# Fitting a minibinder around an exposed phenylalanine

This site on a RES domain-containing protein from Rhodospirillales poses a mixed chemical problem. A phenylalanine, a leucine and a proline form a greasy patch, with arginines and histidines close by. A binder has to cover the patch without stranding those polar groups away from water or a partner.

Target sequence: MGPAGVRVWRIQGRRHPVFSGEGARLFGGRWNSPGRPVIYCGSSYALCMLERLVHAAGGGLPRGDRYVAVDLPDEAVEHLDETALADWAGEDLSACRAAGDAWIMAGRSLALSVPSAVTRVDRNVLVNPLHPAFVALPAPAEQPVVWDRRLFGR

Starting minibinder, 68 residues: KLLNAEPFYLDNLDKTEAERKAAFKEHMVALYKQNGLEFDPEDEEYVDEVYDQFLNNFGDGDVFAGRR

Predicted complex (target, then binder):
Amino acid sequence: MGPAGVRVWRIQGRRHPVFSGEGARLFGGRWNSPGRPVIYCGSSYALCMLERLVHAAGGGLPRGDRYVAVDLPDEAVEHLDETALADWAGEDLSACRAAGDAWIMAGRSLALSVPSAVTRVDRNVLVNPLHPAFVALPAPAEQPVVWDRRLFGR
Amino acid sequence: KLLNAEPFYLDNLDKTEAERKAAFKEHMVALYKQNGLEFDPEDEEYVDEVYDQFLNNFGDGDVFAGRR
């Protein structure tokens, strides 16, 4: 990516579009309550792989996963200052959800950079598909994820 | 505390698919109620669609098919 942009990544199972906020709308996430779509992306492909592995119970390979990469303008990404939030990596999601819900409803920016609770030092990038700038993003091509089987033991 | 799909998935890994789906319905009813929303566990077609989204997000592949 050139100096004027931010590349974000997302991995998901192949039965539904990868670049979609439907999961967050249905189930909520760390940074949103159920009811509104939000697309959870990572600032790197490797971060997305680690986050997917954390959620893959049973130690088996996630079969059929796909990834996308999307380039965002730098100015489209707001930075959330997590030092203002108590226990943003913890099990009580109230503060994170309040902050994310406020960002979604205000429509302040296309994207929000937040910390990853999995790695603590990496950033996730939330994309608001209801923001007016979203329609200008090209539909990303989905590509298969290739997992190194040593990530799953045996 | 707020319900979270990830803990739900891990808590139900050792159950049959039918048992996991039943627990999923209970989870969704409670989650939606907590957020001022309504989830109808009797709308079987919609439940199946939402459950497939859940598995696609958190449990895709053979995990719920009894893999260890």
């Amino acid at each position: 990516m050139g100096p004027a942009g931010v590349r974000v990544w997302r991995i998901q199972g192949r039965r539904h579009p990868v670049f979609s906020g439907e999961g967050a709308r249905l189930f909520g996430g760390r940074w949103n309550s159920p009811g509104r779509p939000v697309i959870y992306c990572g600032s790197s492909y490797a971060l997305c792989m680690l986050e997917r592995l954390v959620h893959a119970a049973g130690g088996g390979l996630p079969r059929g996963d796909r990834y996308v990469a999307v380039d965002l303008p730098d100015e489209a990404v707001e930075h959330l200052d997590e030092t203002a939030l108590a226990d943003w990596a913890g099990e009580d999601l109230s503060a994170c959800r309040a902050a994310g819900d406020a960002w979604i409803m205000a429509g302040r920016s296309l994207a929000l950079s937040v910390p990853s609770a999995v790695t603590r030092v990496d950033r996730n990038v939330l994309v608001n598909p209801l923001h007016p700038a979203f329609v200008a993003l090209p539909a990303p091509a989905e590509q298969p994820v290739v997992w190194d089987r040593r990530l799953f033991g045996r | 505390k707020l319900l979270n799909a990830e803990p739900f998935y891990l808590d139900n890994l050792d159950k049959t698919e039918a048992e996991r789906k039943a627990a999923f319905k209970e989870h969704m009813v409670a989650l939606y109620k907590q957020n001022g929303l309504e989830f109808d566990p009797e709308d079987e077609e919609y439940v199946d669609e939402v459950y497939d989204q859940f598995l696609n997000n958190f449990g895709d592949g053979d995990v719920f098919a009894g893999r260890r």

Every structure and binding outcome here is a computer prediction, with no laboratory measurement behind it. Each round mutates the incumbent, the best design so far, and is judged against it. Residues belong to the binder unless labelled as the target's.

## Around the target's Phe27 and His55

Q: Ala5 grazes target Phe27, and Asn57 hydrogen-bonds to target Gln12 and Arg52. What comes of methionine in place of Ala5 and histidine in place of Asn57?

A: The pair is predicted to boost binding and is kept. In a shifted pose, both new side chains rest against target Phe27, probably burying it better, and the bond to target Gln12 survives.

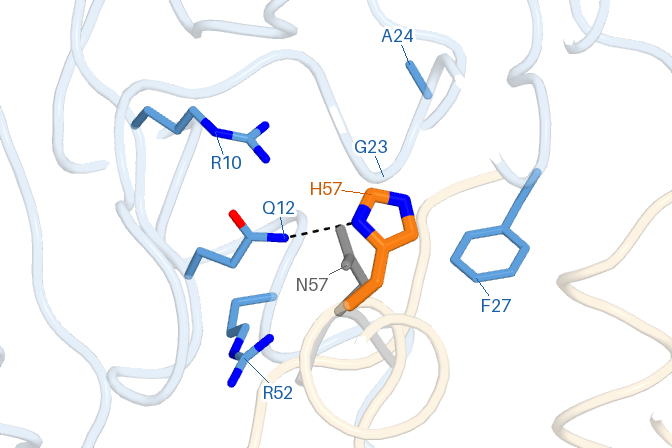
Histidine (orange) in place of Asn57 (gray), with target residues including Gln12, Gly23 and Phe27 in blue. Only one of the repeated predictions is pictured each time, with dashes for its possible hydrogen bonds; only those that persist from model to model count as bonds in the text.

Q: Glu6 hydrogen-bonds to target His55, while Asp52 pairs with target Arg15 and His16. How about arginine in place of Glu6 and asparagine in place of Asp52?

A: Predicted binding diminishes. Arg6 reaches the backbone of target Val54, but position 52 loses its salt bridge and hydrogen bond. Added positive charge may suit this arginine-rich site poorly.

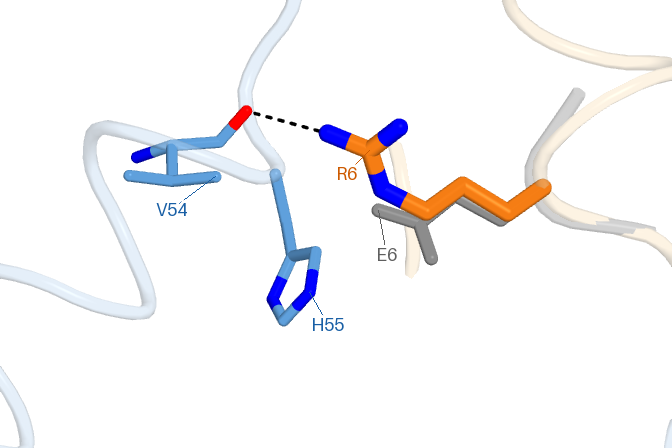
Arginine in place of Glu6, beside target Val54 and His55.

Q: Met5 lies against target Phe27, and Arg68 has no lasting contact. What about serine in place of Met5 and tyrosine in place of Arg68?

A: This is predicted to boost binding, giving a new incumbent. Ser5 hydrogen-bonds to the backbone of target Phe27, a plausible cause, though the still unengaged position 68 could contribute.

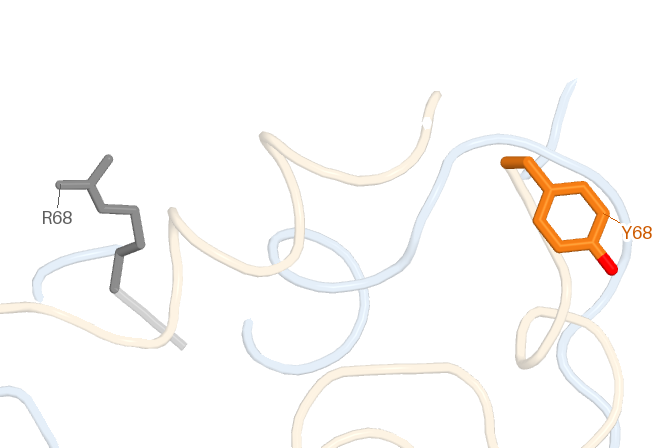
Tyrosine in place of Arg68, overlaid in the new pose, with no target residue nearby.

## The Leu26 and Pro34 side of the target

Q: Asn4 touches target Leu93, and Tyr32 hydrogen-bonds to the backbone of target Leu26. What follows from methionine in place of Asn4 and tryptophan in place of Tyr32?

A: Binding is predicted to diminish. Trp32 preserves the bond, but the pose moves and the binder's first residues lose their hold on the target, which may explain the cost.

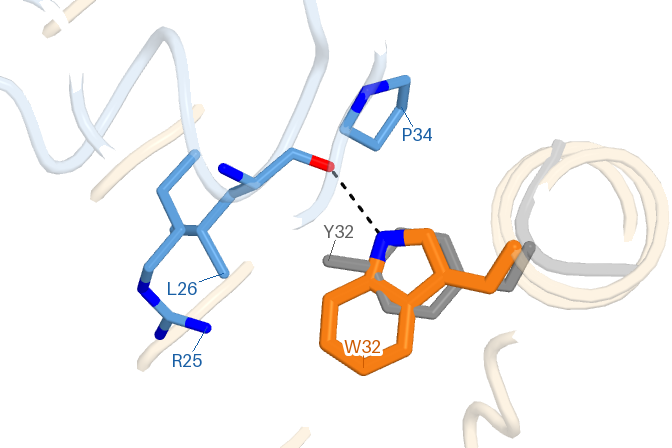
Tryptophan in place of Tyr32, near target Arg25, Leu26 and Pro34.

Q: Ser5 bonds to target Phe27, Leu37 rests on target Pro34, and Leu55 skims target Arg15. What about arginine in place of both Ser5 and Leu37, plus phenylalanine in place of Leu55?

A: The trio is predicted to diminish binding sharply. No reliable pose emerges, so contacts cannot explain why.

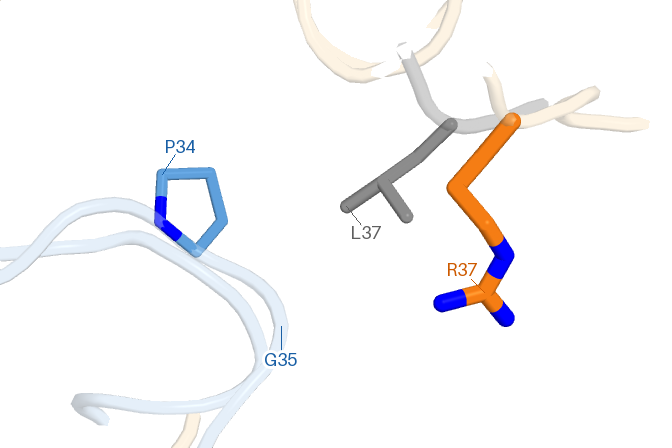
Arginine in place of Leu37, laid onto the earlier pose beside target Pro34 and Gly35.

## The binder's tail and nearby helices

Q: Leu13 contacts target Ala57, and Asp62 forms a salt bridge with target Arg14. How do threonine in place of Leu13 and tryptophan in place of Asp62 fare?

A: They diminish predicted binding. Trp62 takes over target Ala57 as the binder shifts, while Leu2 and Asn4 shed contacts. That wider rearrangement may be responsible.

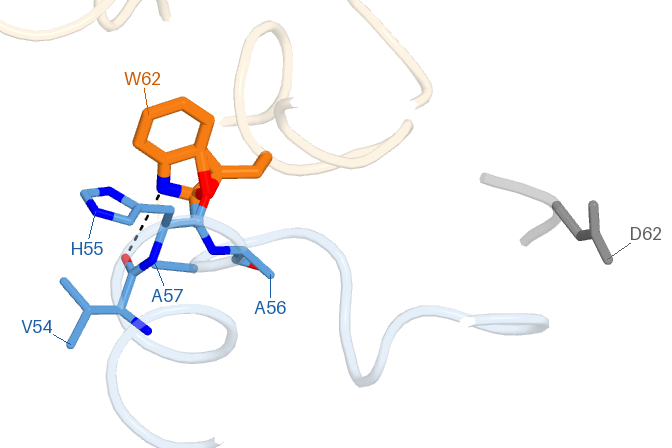
Tryptophan in place of Asp62, overlaid in the new pose near target Val54 through Ala57.

Q: Leu10 brushes target Val54 and His55, while Phe58 presses against target Phe27. What happens with alanine in place of Leu10 and isoleucine in place of Phe58?

A: Diminished binding is predicted. Ala10 finds no stable partner and Ile58 leaves target Phe27, suggesting that the smaller side chains cannot span those gaps.

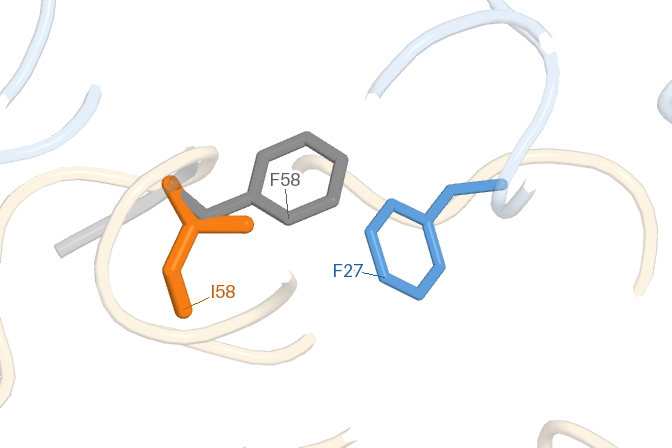
Isoleucine in place of Phe58, with target Phe27.

Q: The Gly59 backbone bonds to target Arg52, and Asp62 pairs with target Arg14. What does glutamate in place of each do?

A: It is predicted to diminish binding. The salt bridge disappears, and although Glu59 holds target Arg52, Asn56 and His57 release it. Glycine's flexibility may help arrange this stretch of backbone.

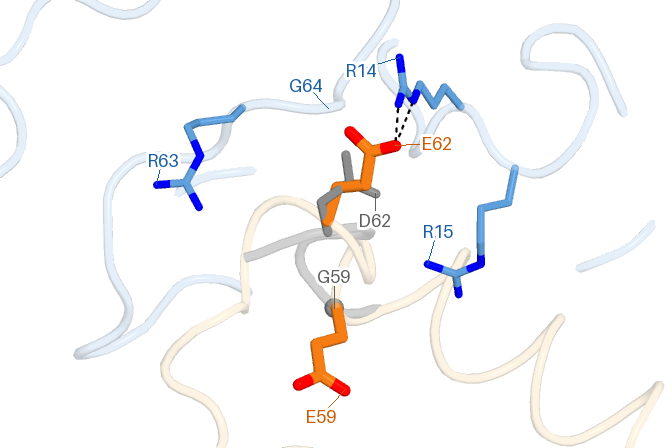
Glutamate in place of Gly59 and Asp62, with target Arg14, Arg15, Arg63 and Gly64.

## The binder's second and third helices

Q: Asn35 sits against target Pro34, and Leu55 just reaches target Arg15. What about leucine in place of Asn35 and lysine in place of Leu55?

A: Predicted binding diminishes steeply. Both contacts persist, but the pose changes and Leu3 and Ser5 lose hydrogen bonds. Repulsion between Lys55 and target Arg15 is possible, though the cause is unclear.

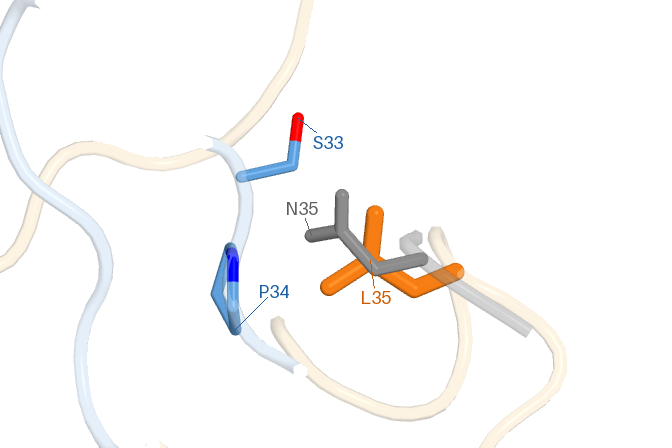
Leucine in place of Asn35, beside target Ser33 and Pro34.

Q: Leu31 spans target Phe27 and Pro34, Phe58 meets the same phenylalanine, and Phe64 grazes target Gly60. What results from glutamate in place of Leu31, alanine in place of Phe58 and tryptophan in place of Phe64?

A: These mutations are predicted to diminish binding greatly. The binder moves, Trp64 is unengaged, and Glu31 gains a salt bridge to target Arg97. That apparently cannot repay the loss of two nonpolar contacts with target Phe27.

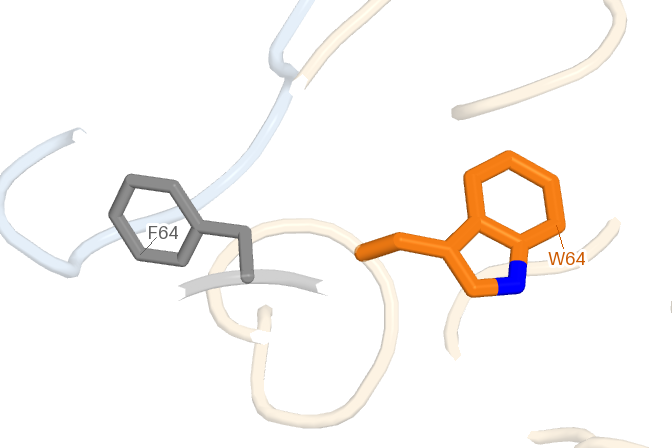
Tryptophan in place of Phe64, overlaid in the new pose, with no target residue nearby.

Q: Asn35 touches target Pro34, while Asn56 hydrogen-bonds to the backbone of target Gly13 and Arg15. How about methionine in place of Asn35 and glutamate in place of Asn56?

A: Binding is predicted to diminish markedly. Met35 adds target Ser33 and Glu56 bonds along target Arg14 to His16, yet Ser5 and Leu31 lose their contacts with target Phe27. The longer side chains may disturb the fit there.

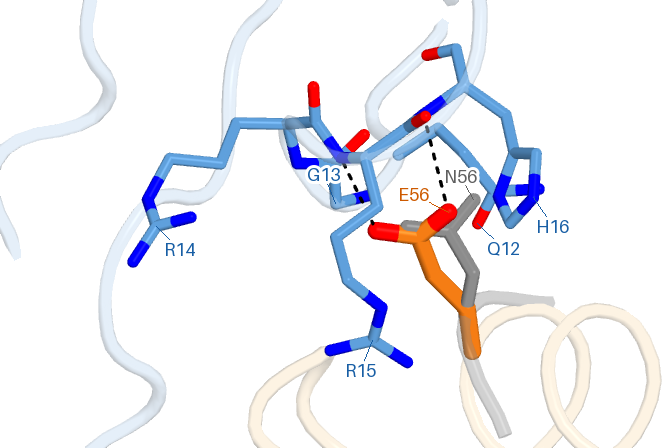
Glutamate in place of Asn56, alongside target Gln12 through His16.

Q: Tyr9 lightly touches target His55, and Leu31 bridges target Phe27 and Pro34. What comes of arginine in place of Tyr9 and valine in place of Leu31?

A: The prediction is greatly diminished binding. In an altered pose, Arg9 only skims target Ala57, and Val31, probably too short, loses both partners.

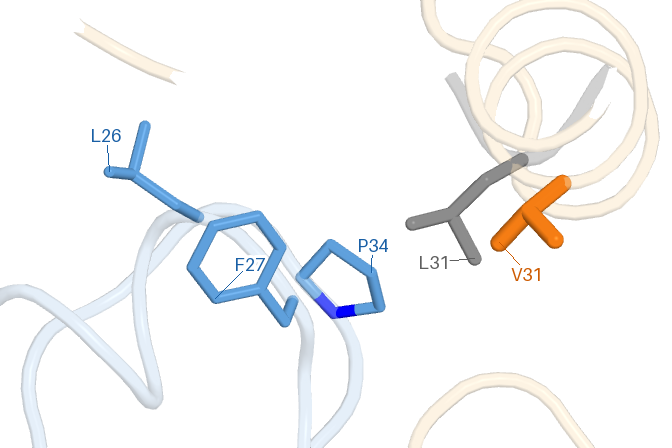
Valine in place of Leu31, with target Leu26, Phe27 and Pro34.

Q: Phe24 and His57 both contact target Phe27, and Leu55 brushes target Arg15. What about threonine in place of Phe24, with tryptophan in place of both Leu55 and His57?

A: Together they severely diminish predicted binding. The pose shifts, Thr24 and Trp55 have no settled contacts, and Trp57 turns to target His16. Uncovering target Phe27 is a likely contributor.

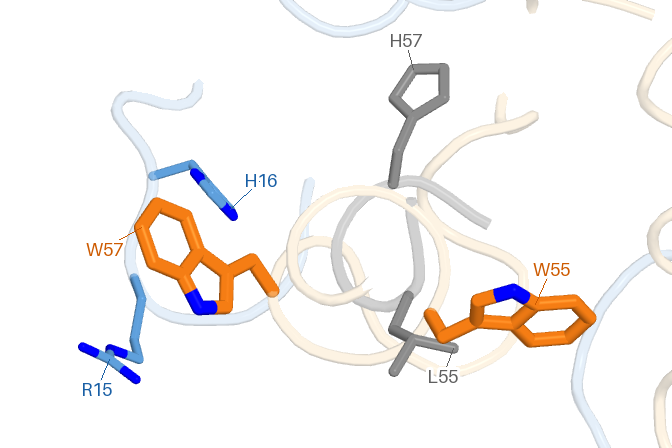
Tryptophan in place of Leu55 and His57, overlaid in the new pose near target Arg15 and His16.

## From the rim to the nonpolar patch

Q: Asn35 meets target Pro34, and Asp60 contacts target Pro62 and Arg63, close to the like charge of target Asp65. What follows from threonine in place of Asn35 and asparagine in place of Asp60?

A: Predicted binding is essentially unchanged, so the incumbent stays. Both proline contacts remain, and removing the like charge brings no evident net gain.

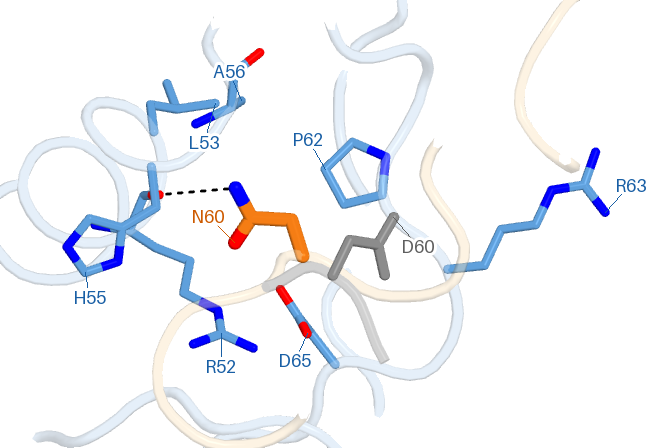
Asparagine in place of Asp60, with target residues including Pro62, Arg63 and Asp65.

Q: Leu31, Tyr32 and Phe58 together cover target Leu26, Phe27 and Pro34. How do serine in place of Leu31, leucine in place of Tyr32 and histidine in place of Phe58 fare?

A: They are predicted to diminish binding heavily. The binder shifts and all three make only glancing contacts, presumably leaving the patch poorly buried.

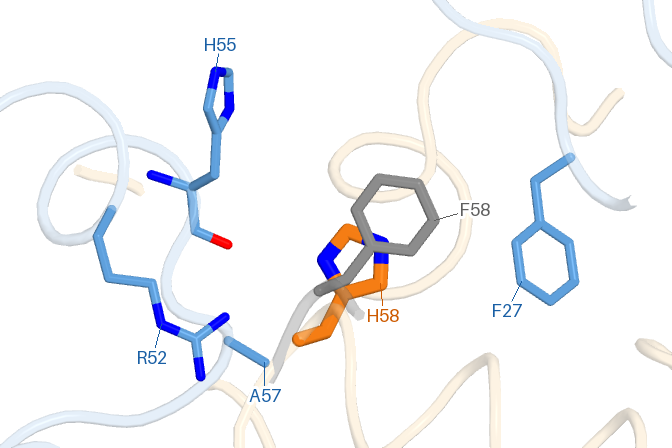
Histidine in place of Phe58, with target Phe27, Arg52, His55 and Ala57.

Q: Leu2 nestles against target Leu93, Ser94 and Arg97, and Asp62 pairs with target Arg14. What about serine in place of Leu2 and glutamate in place of Asp62?

A: Binding is predicted to hold steady, and neither mutation is kept. Ser2 makes faint contact, while Glu62 trades the salt bridge for contact with target Arg63. These peripheral interactions seem replaceable.

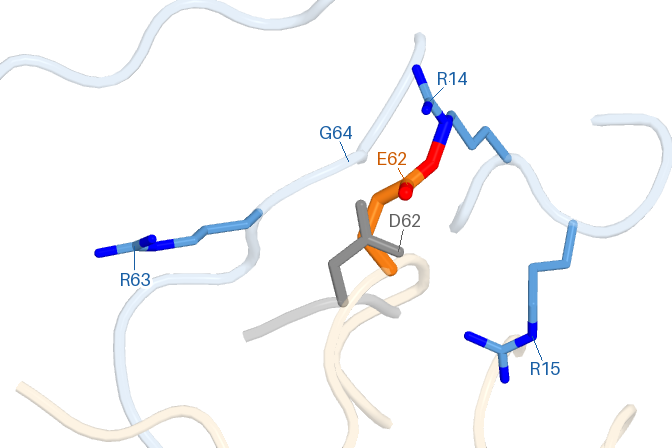
Glutamate in place of Asp62, near target Arg14, Arg15, Arg63 and Gly64.

Q: Pro7 and Arg20 lack lasting contacts, while Gln53 hydrogen-bonds to target His16 and lies against target Leu26 and Phe27. What happens with alanine in place of Pro7, tyrosine in place of Arg20 and methionine in place of Gln53?

A: The set is predicted to boost binding and becomes the incumbent. Met53 gives up the hydrogen bond but keeps those neighbours and adds target Glu22. Its nonpolar chain may suit the patch better, though Ala7 and Tyr20, both off the interface, could act through the fold.

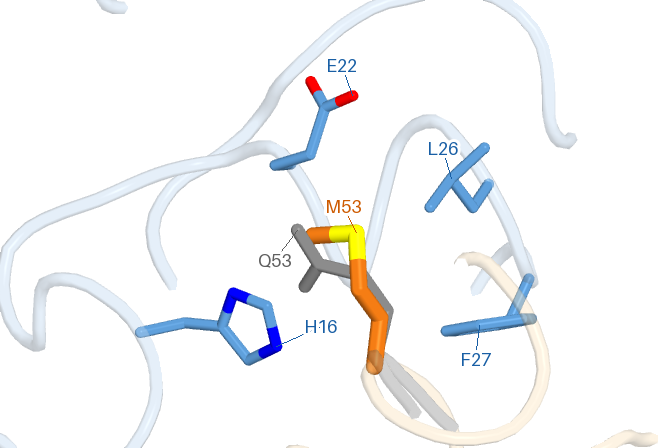
Methionine in place of Gln53, among target His16, Glu22, Leu26 and Phe27.

## The whole interface

The best design carries Ser5, Ala7, Tyr20, Met53, His57 and Tyr68, which together are predicted to boost binding greatly over the start.

Final sequence: KLLNSEAFYLDNLDKTEAEYKAAFKEHMVALYKQNGLEFDPEDEEYVDEVYDMFLNHFGDGDVFAGRY

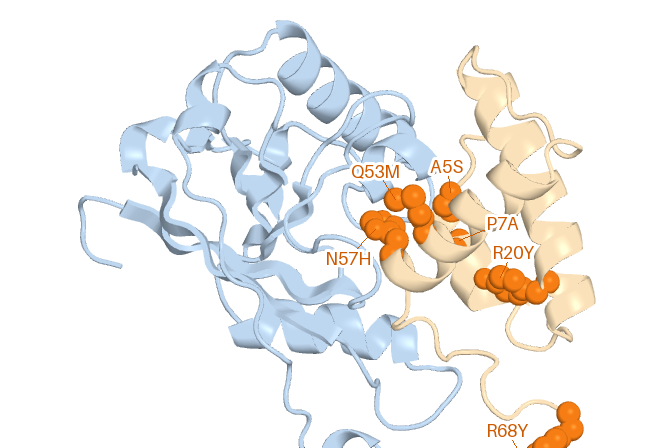
The final complex, with the target pale blue, the binder pale orange and mutated side chains as orange spheres.

The predictions favor, above all, enclosing target Phe27 with sizeable nonpolar or aromatic side chains: Phe24, Met28, Leu31, Val50, Met53, Phe54, His57 and Phe58. Tyr32 extends that cover to target Leu26, and Leu37 to target Pro34.

Around this core, they favor well-placed hydrogen bonds. Ser5, Tyr32 and Asn56 engage the target's backbone, acidic Glu6 and Asp52 meet target His55 and Arg15 respectively, and the backbone around Gly59 holds target Arg52. Leu2 and Asp60 appear more negotiable.

Because mutations came in groups, the warnings are inferences. Predicted binding falls in every round that shrinks Phe24, Leu31 or Phe58 or makes them polar, and in every round that introduces arginine or lysine. It also falls sharply whenever Leu55 is replaced, although that residue's slight contact does not explain why.